# Minibinder interface with tRNA-specific adenosine deaminase

The target is tRNA-specific adenosine deaminase from the PVC group.

Target sequence: MRIQWPGLPVHEARMRMALRQAKRAAEAGEVPVGAVIYNGGELAGQAWNQTRLLKDPTAHAEMLAITQAAAAAGDWRLMDSILYVTKEPCPMCAGAIVLARIPLVVWGMSDPLRGGALSRFQILQTPELNHRAEILTGVLEEECTAVVKDFFRKRRLENRAAGRLEESTDDDEF

Starting binder sequence: VTPEEAKAVVATGSAEEVLEALRELVASTDSREEIDEVLDLIADRFRPEPQGLSPGARRLFAFIEEVWVRR

Predicted structure:
Amino acid sequence: MRIQWPGLPVHEARMRMALRQAKRAAEAGEVPVGAVIYNGGELAGQAWNQTRLLKDPTAHAEMLAITQAAAAAGDWRLMDSILYVTKEPCPMCAGAIVLARIPLVVWGMSDPLRGGALSRFQILQTPELNHRAEILTGVLEEECTAVVKDFFRKRRLENRAAGRLEESTDDDEF
Amino acid sequence: VTPEEAKAVVATGSAEEVLEALRELVASTDSREEIDEVLDLIADRFRPEPQGLSPGARRLFAFIEEVWVRR
Repeated sequence: MRIQWPGLPVHEARMRMALRQAKRAAEAGEVPVGAVIYNGGELAGQAWNQTRLLKDPTAHAEMLAITQAAAAAGDWRLMDSILYVTKEPCPMCAGAIVLARIPLVVWGMSDPLRGGALSRFQILQTPELNHRAEILTGVLEEECTAVVKDFFRKRRLENRAAGRLEESTDDDEF
Repeated sequence: VTPEEAKAVVATGSAEEVLEALRELVASTDSREEIDEVLDLIADRFRPEPQGLSPGARRLFAFIEEVWVRR
């Protein structure tokens, strides 16, 4: 029997926590993605993207939050968890969600070009895998989108002010 | 409690002391910006640990969720 999920106002409140993490990433010069995990109604993971900081291509907000939540739970399976992430998980993170058995994933901004969960790939809805997460999209979508767009706009302006033509060749971590 | 007093408590207080300061701040101000500044400091200082959140931190984050559900 499935545990009932909270209503939209709770999802929005929790996405604001993820959004605070995304803003922290932006302040650190990271692509501004934030994630929180609630397990059994309690905050169990809270992280922001740190690929540049940790020099680790897998240090996405979701991966760091999953690691925290699993340690707190004492189990790699997060079967009572909800993951909130400001941007649709990439294919790597969607795979990690499946491995962790996370039953609900909530995101703000969808990623039509690179999204692994539902958009470019449908890893969370692949019946051949042994776990299918429920998905809720669009939670605080405008705010989550604005943080990403403002980050890349600001980065571009900073590079132009410094006279770096190579700004247009910066590799997006999306 | 003023926003500045709340920020000072967040810097060094226990999770319980921070929760009390936050309750008083929310009761005494309507300023979303001032509350958000304090919440940013809380989110930065109180992070899940490998052994999980302390009981005080659990109550603190539950209250934060309550505040935003009502707004």

All structures and binding effects here are model predictions, and experiments might show something different.

## Helix 4 and the preceding loop

Round 1 makes the substitution E65Q in binder helix 4, where the glutamate lies against target R14 and forms a salt bridge with it. Predicted binding is far weaker, and the starting design remains the parent sequence. The variant cannot be placed reliably on the target. Glutamine is close to glutamate in size but neutral, so the lost charge is the likely cause.

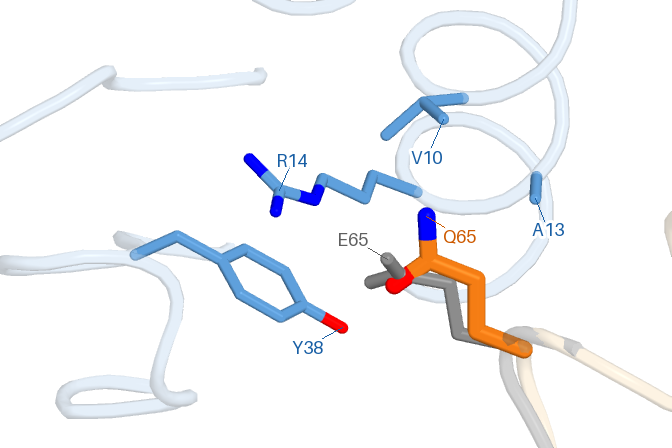
E65Q laid onto the parent's pose near target V10, A13, R14 and Y38, with the old side chain in gray, the new one in orange and target residues in blue. In every panel, a dashed line is a polar contact in that particular model; the description keeps to bonds found in a majority of the models.

Round 2 tries G52L at a binder loop glycine that only grazes target A72. The variant is a far poorer predicted binder, with no dependable bound structure. The loop may lack room for leucine, or it may need a backbone conformation that glycine adopts more easily.

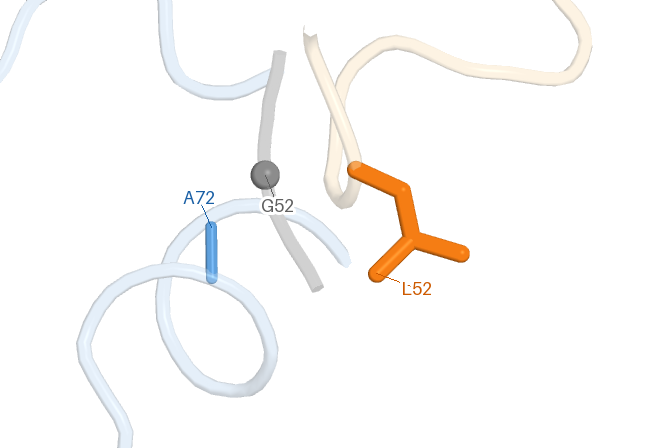
G52L beside target A72.

In round 3, R58H replaces a helix 4 arginine that rests against target E42 in a salt bridge. Predicted binding is about the same, and the parent sequence stays. Histidine still touches E42 and makes a hydrogen bond to it, which may stand in for the charge pair. Elsewhere, binder W68 gains contact with target R20, and binder P50 loses its backbone hydrogen bond to target A72.

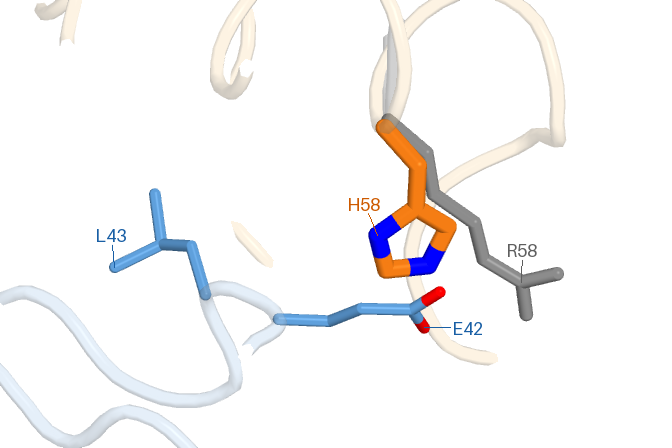
R58H with target E42 and L43.

Round 4 changes the same partner of target E42 to tyrosine, R58Y. Predicted binding is weaker, so arginine is retained. The modelled complex is too uncertain to show new contacts. A large neutral ring may suit the space beside this acidic residue less well than arginine or the smaller histidine.

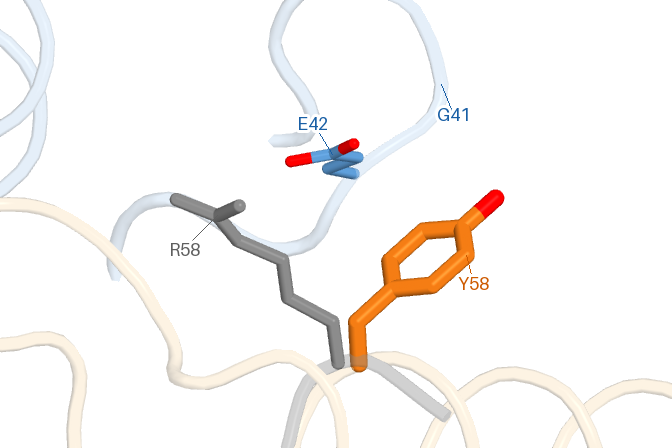
R58Y with target G41 and E42.

## Helices 3 and 4 opposite target R14 and R20

Round 5 introduces L39W in binder helix 3, where leucine sits against target R20. The variant is a comparable predicted binder and is not carried forward. Tryptophan makes only glancing contact with target M17, while binder D40 now lies against R20. Binder D44 loses its close packing with target R24, and the backbone hydrogen bond from binder P50 to target A72 disappears. The larger ring seems to add little useful surface.

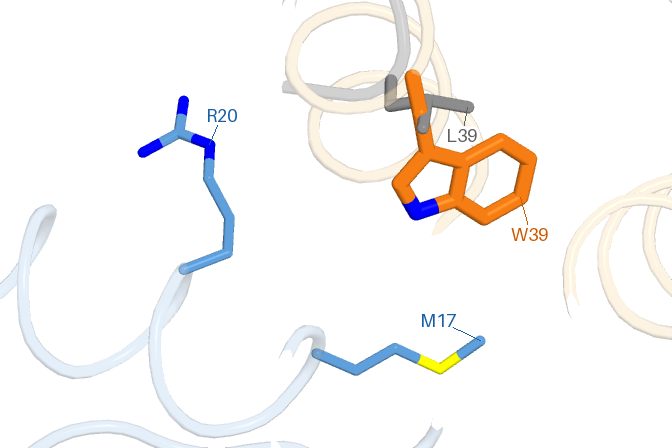
L39W near target M17 and R20.

Round 6 returns to the glutamate paired with target R14, this time with E65H. The result is a much poorer predicted binder, whose position on the target is unresolved. Histidine, like glutamine, can form hydrogen bonds but offers no negative charge, which again suggests that the salt bridge matters.

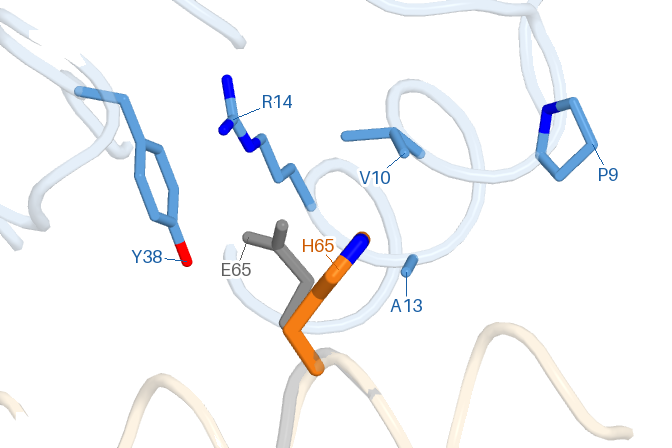
E65H laid onto the parent's pose among target P9, V10, A13, R14 and Y38.

Round 7 tests W68E in helix 4, where tryptophan leans on target A13 and R16. Predicted binding is far stronger, and the variant becomes the parent sequence. Glutamate keeps those contacts and adds a salt bridge to target R20. Binder R47 is no longer close to the like charge of target R24, although binder R71 now approaches target R20. An acid probably complements this arginine-rich target helix better than an aromatic ring does.

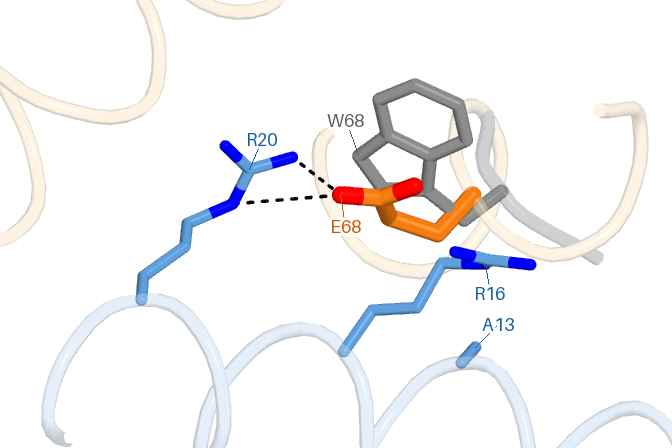
W68E with target A13, R16 and R20.

In round 8, E65R reverses the charge of the binder residue that bridges to target R14. Predicted binding is much weaker than for the new parent sequence, and no trustworthy pose emerges. Repulsion between the arginines may contribute, but what all the replacements at this position share is the loss of the carboxylate.

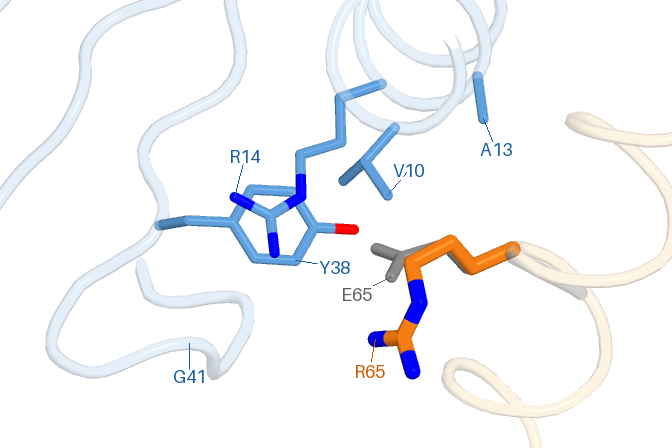
E65R laid onto the parent's pose near target V10, A13, R14, Y38 and G41.

Round 9 makes D36Y in helix 3, replacing an aspartate that forms a salt bridge with target R20. This variant is a far poorer predicted binder. Tyrosine settles against target R16 instead, and binder R71 no longer sits close to R20. Neither the new contact nor the eased repulsion appears to make up for the missing salt bridge, even with other binder acids nearby.

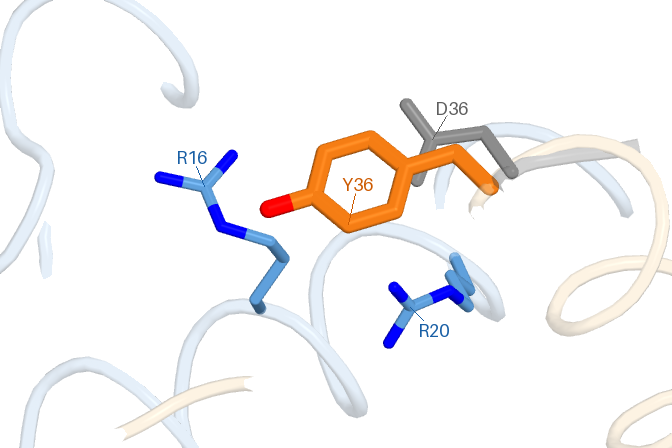
D36Y with target R16 and R20.

## The surface around target M17 and L43

Round 10 tries P48I at a binder loop proline that lies along target strand residues L43, A44, G45 and Q46. Predicted binding is essentially unchanged, and proline stays. Isoleucine covers the same stretch and also reaches target Q68. However, binder A43 loses its backbone hydrogen bond to target Q46, and binder R47 loses hydrogen bonds to target Q21 and the Q46 backbone. The added packing and lost polar contacts may roughly cancel.

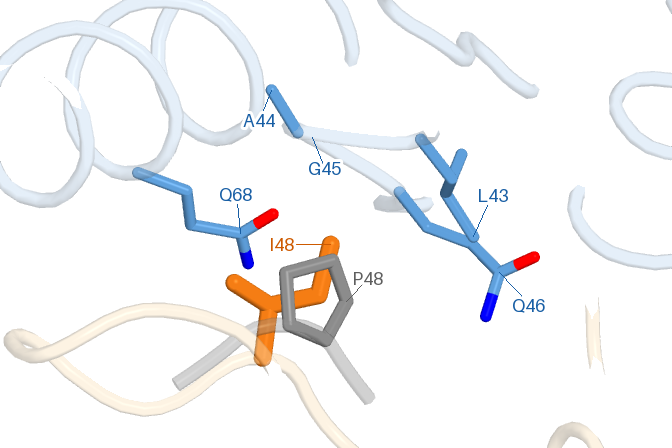
P48I with target L43, A44, G45, Q46 and Q68.

Round 11 exchanges the helix 3 leucine next to target R20 for its isomer, L39I. The variant is a better predicted binder and takes over as the parent sequence. Isoleucine touches both M17 and R20 of the target. Binder I64 also meets M17 and binder D36 gains a backbone hydrogen bond with R20, while binder P48 loses contact with target L43. Since tryptophan made little difference here, shape seems to count for more than bulk.

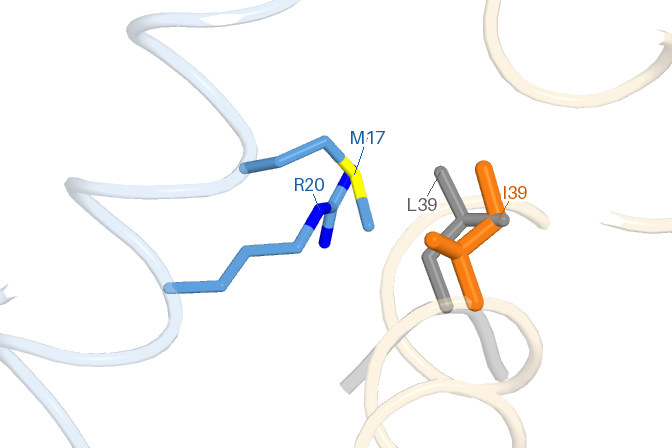
L39I with target M17 and R20.

In round 12, F61Y adds a hydroxyl to the helix 4 ring that rests on target M17 and L43. Predicted binding is stronger, and the substitution joins the parent sequence. Tyrosine touches the same residues, so the contacts do not explain the gain. One possibility is that a hydroxyl suits the partly exposed edge of this nonpolar patch.

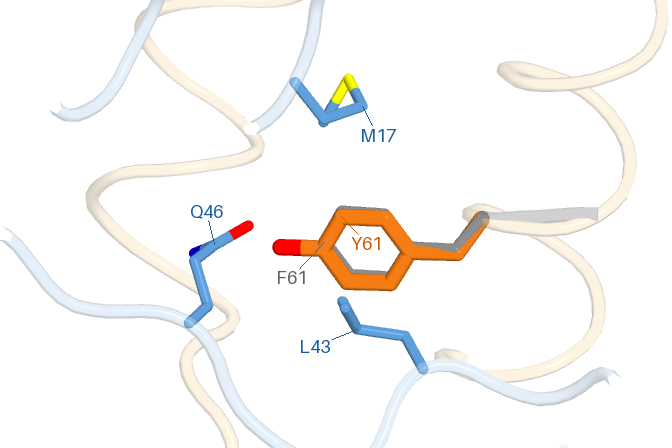
F61Y near target M17, L43 and Q46.

## The loop and the start of helix 4

Round 13 makes G52M at the binder glycine that skims target A72. Predicted binding is far weaker, and the variant has no reliable placement. Flexible, unbranched methionine fares much as leucine did, consistent with a loop that needs either the small size or the backbone freedom of glycine.

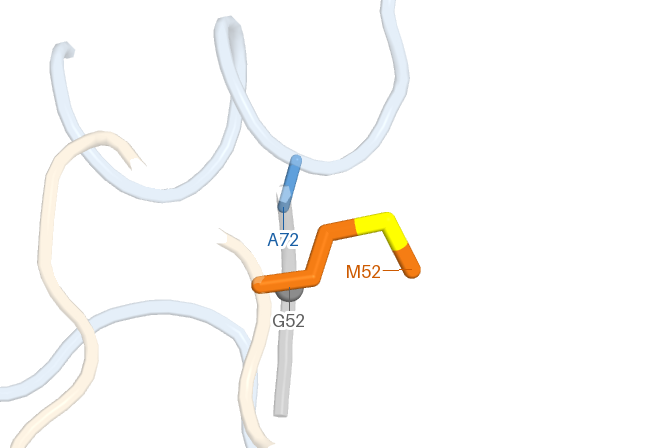
G52M beside target A72.

Round 14 reverses a loop charge with E49R, at a glutamate in marginal contact with target A72. The variant is neither a better nor a poorer predicted binder, and the parent sequence is kept. Arginine has the same faint contact, suggesting that this side chain contributes little to the interface.

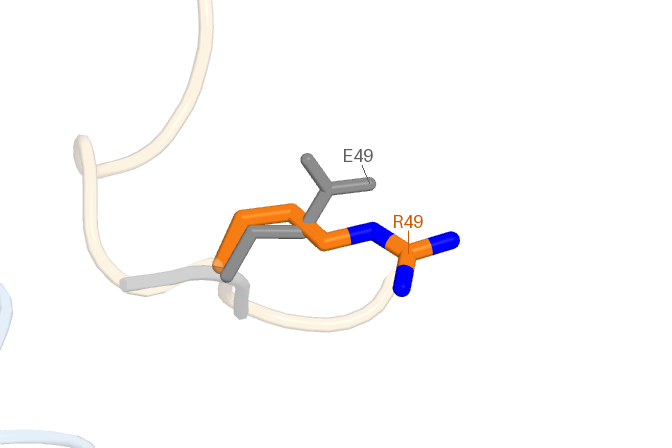
E49R in the binder, with no target residue close enough to be drawn.

Round 15 tests R47W at a loop arginine that hydrogen-bonds to target Q21 and to the backbone of target Q46. A much poorer predicted binder results. Tryptophan lies against target Q46 and A47 but reproduces neither hydrogen bond. The site probably depends on the reach and donor groups of arginine, for which aromatic surface is a poor substitute.

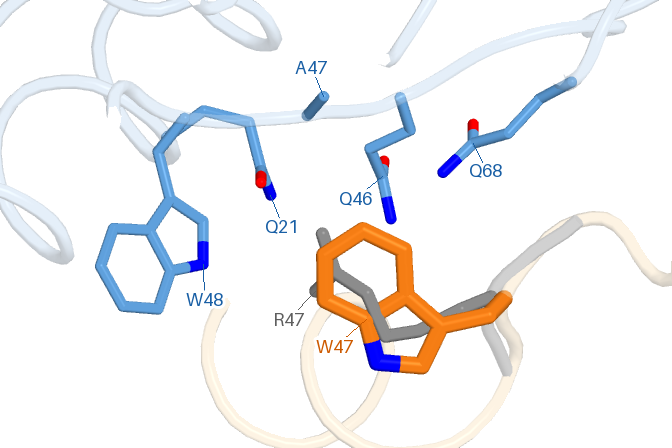
R47W among target Q21, Q46, A47, W48 and Q68.

In round 16, R58K puts lysine in place of the helix 4 arginine paired with target E42. Predicted binding holds about level, and arginine remains in the parent sequence. Lysine preserves both the packing and the salt bridge, and binder E49 gains a hydrogen bond to target Q68. Either flexible cation appears able to serve here.

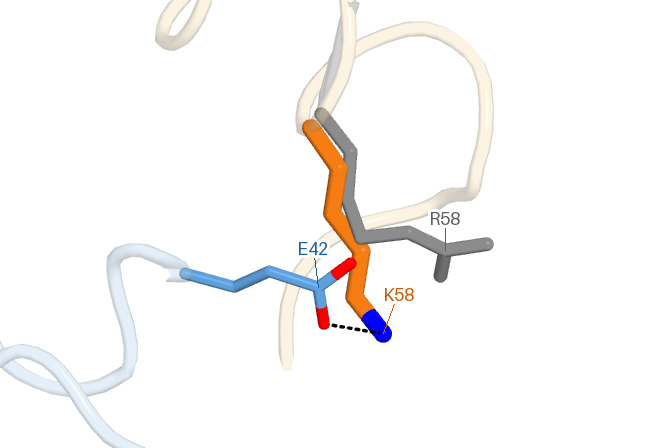
R58K with target E42.

Round 17 introduces P50M at a loop proline that, in the current parent sequence, only brushes target A71 and A72. The variant is a poorer predicted binder. Methionine makes fuller contact, with target T67 and A71, but binder E68 loses a salt bridge that it makes to target R16 in the parent. Proline may hold the loop in a shape that helps seat the rest of the binder.

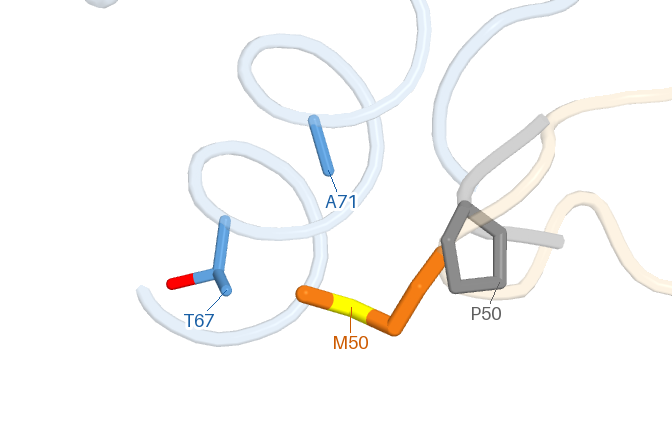
P50M with target T67 and A71.

Round 18 neutralizes the loop glutamate at the fringe of target A72 with E49Q. Predicted binding is about the same, and the substitution is not kept. Glutamine also makes only light contact with A72. With acidic, basic and neutral residues performing alike, charge seems unimportant at this position.

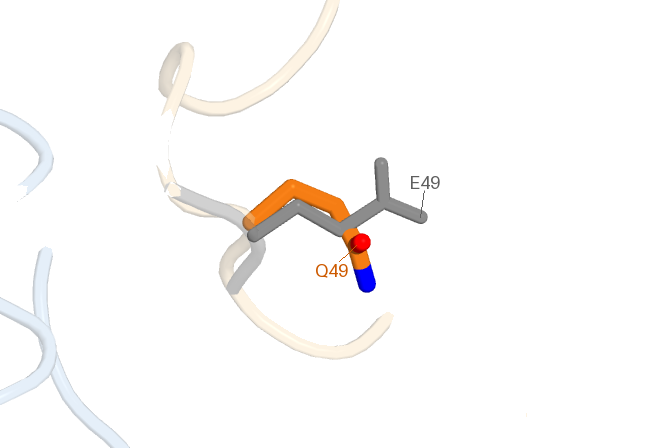
E49Q in the binder, with no target residue near enough to be shown.

## The whole interface

The best design carries L39I, F61Y and W68E, and it is a far better predicted binder than the starting sequence.

Final binder sequence: VTPEEAKAVVATGSAEEVLEALRELVASTDSREEIDEVIDLIADRFRPEPQGLSPGARRLYAFIEEVEVRR

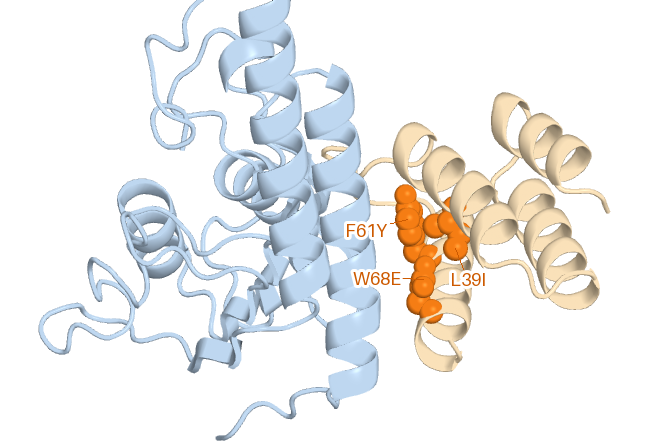
The final complex, with the target in pale blue, the binder in pale orange and the side chains that differ from the start as orange spheres.

The predictions favor acidic side chains facing the target's arginine-rich helix. Binder E65 pairs with target R14, binder D36 with target R20, and binder E68 with target R16 and R20. Binder D40 and D44 extend this pattern to target R20 and R24, although neither is varied here.

Around target M17 and L43, the favored side chains are isoleucine at binder position 39 and tyrosine at 61, with binder L53 and I64 adding nonpolar contact. In the binder loop, the predictions favor arginine at 47 for hydrogen bonding to target Q21 and Q46, proline at 50 and glycine at 52. Other binder positions are more tolerant: 48 accepts proline or isoleucine, 49 accepts glutamate, glutamine or arginine, and 58 accepts arginine, lysine or histidine opposite target E42.

For predicted binding, the binder changes to avoid are removing the acid at 36 or 65, putting a bulky residue at 52, and introducing tryptophan at 47, methionine at 50 or tyrosine at 58. Extra packing brings no predicted benefit in these variants when it displaces the salt bridges and hydrogen bonds already in place.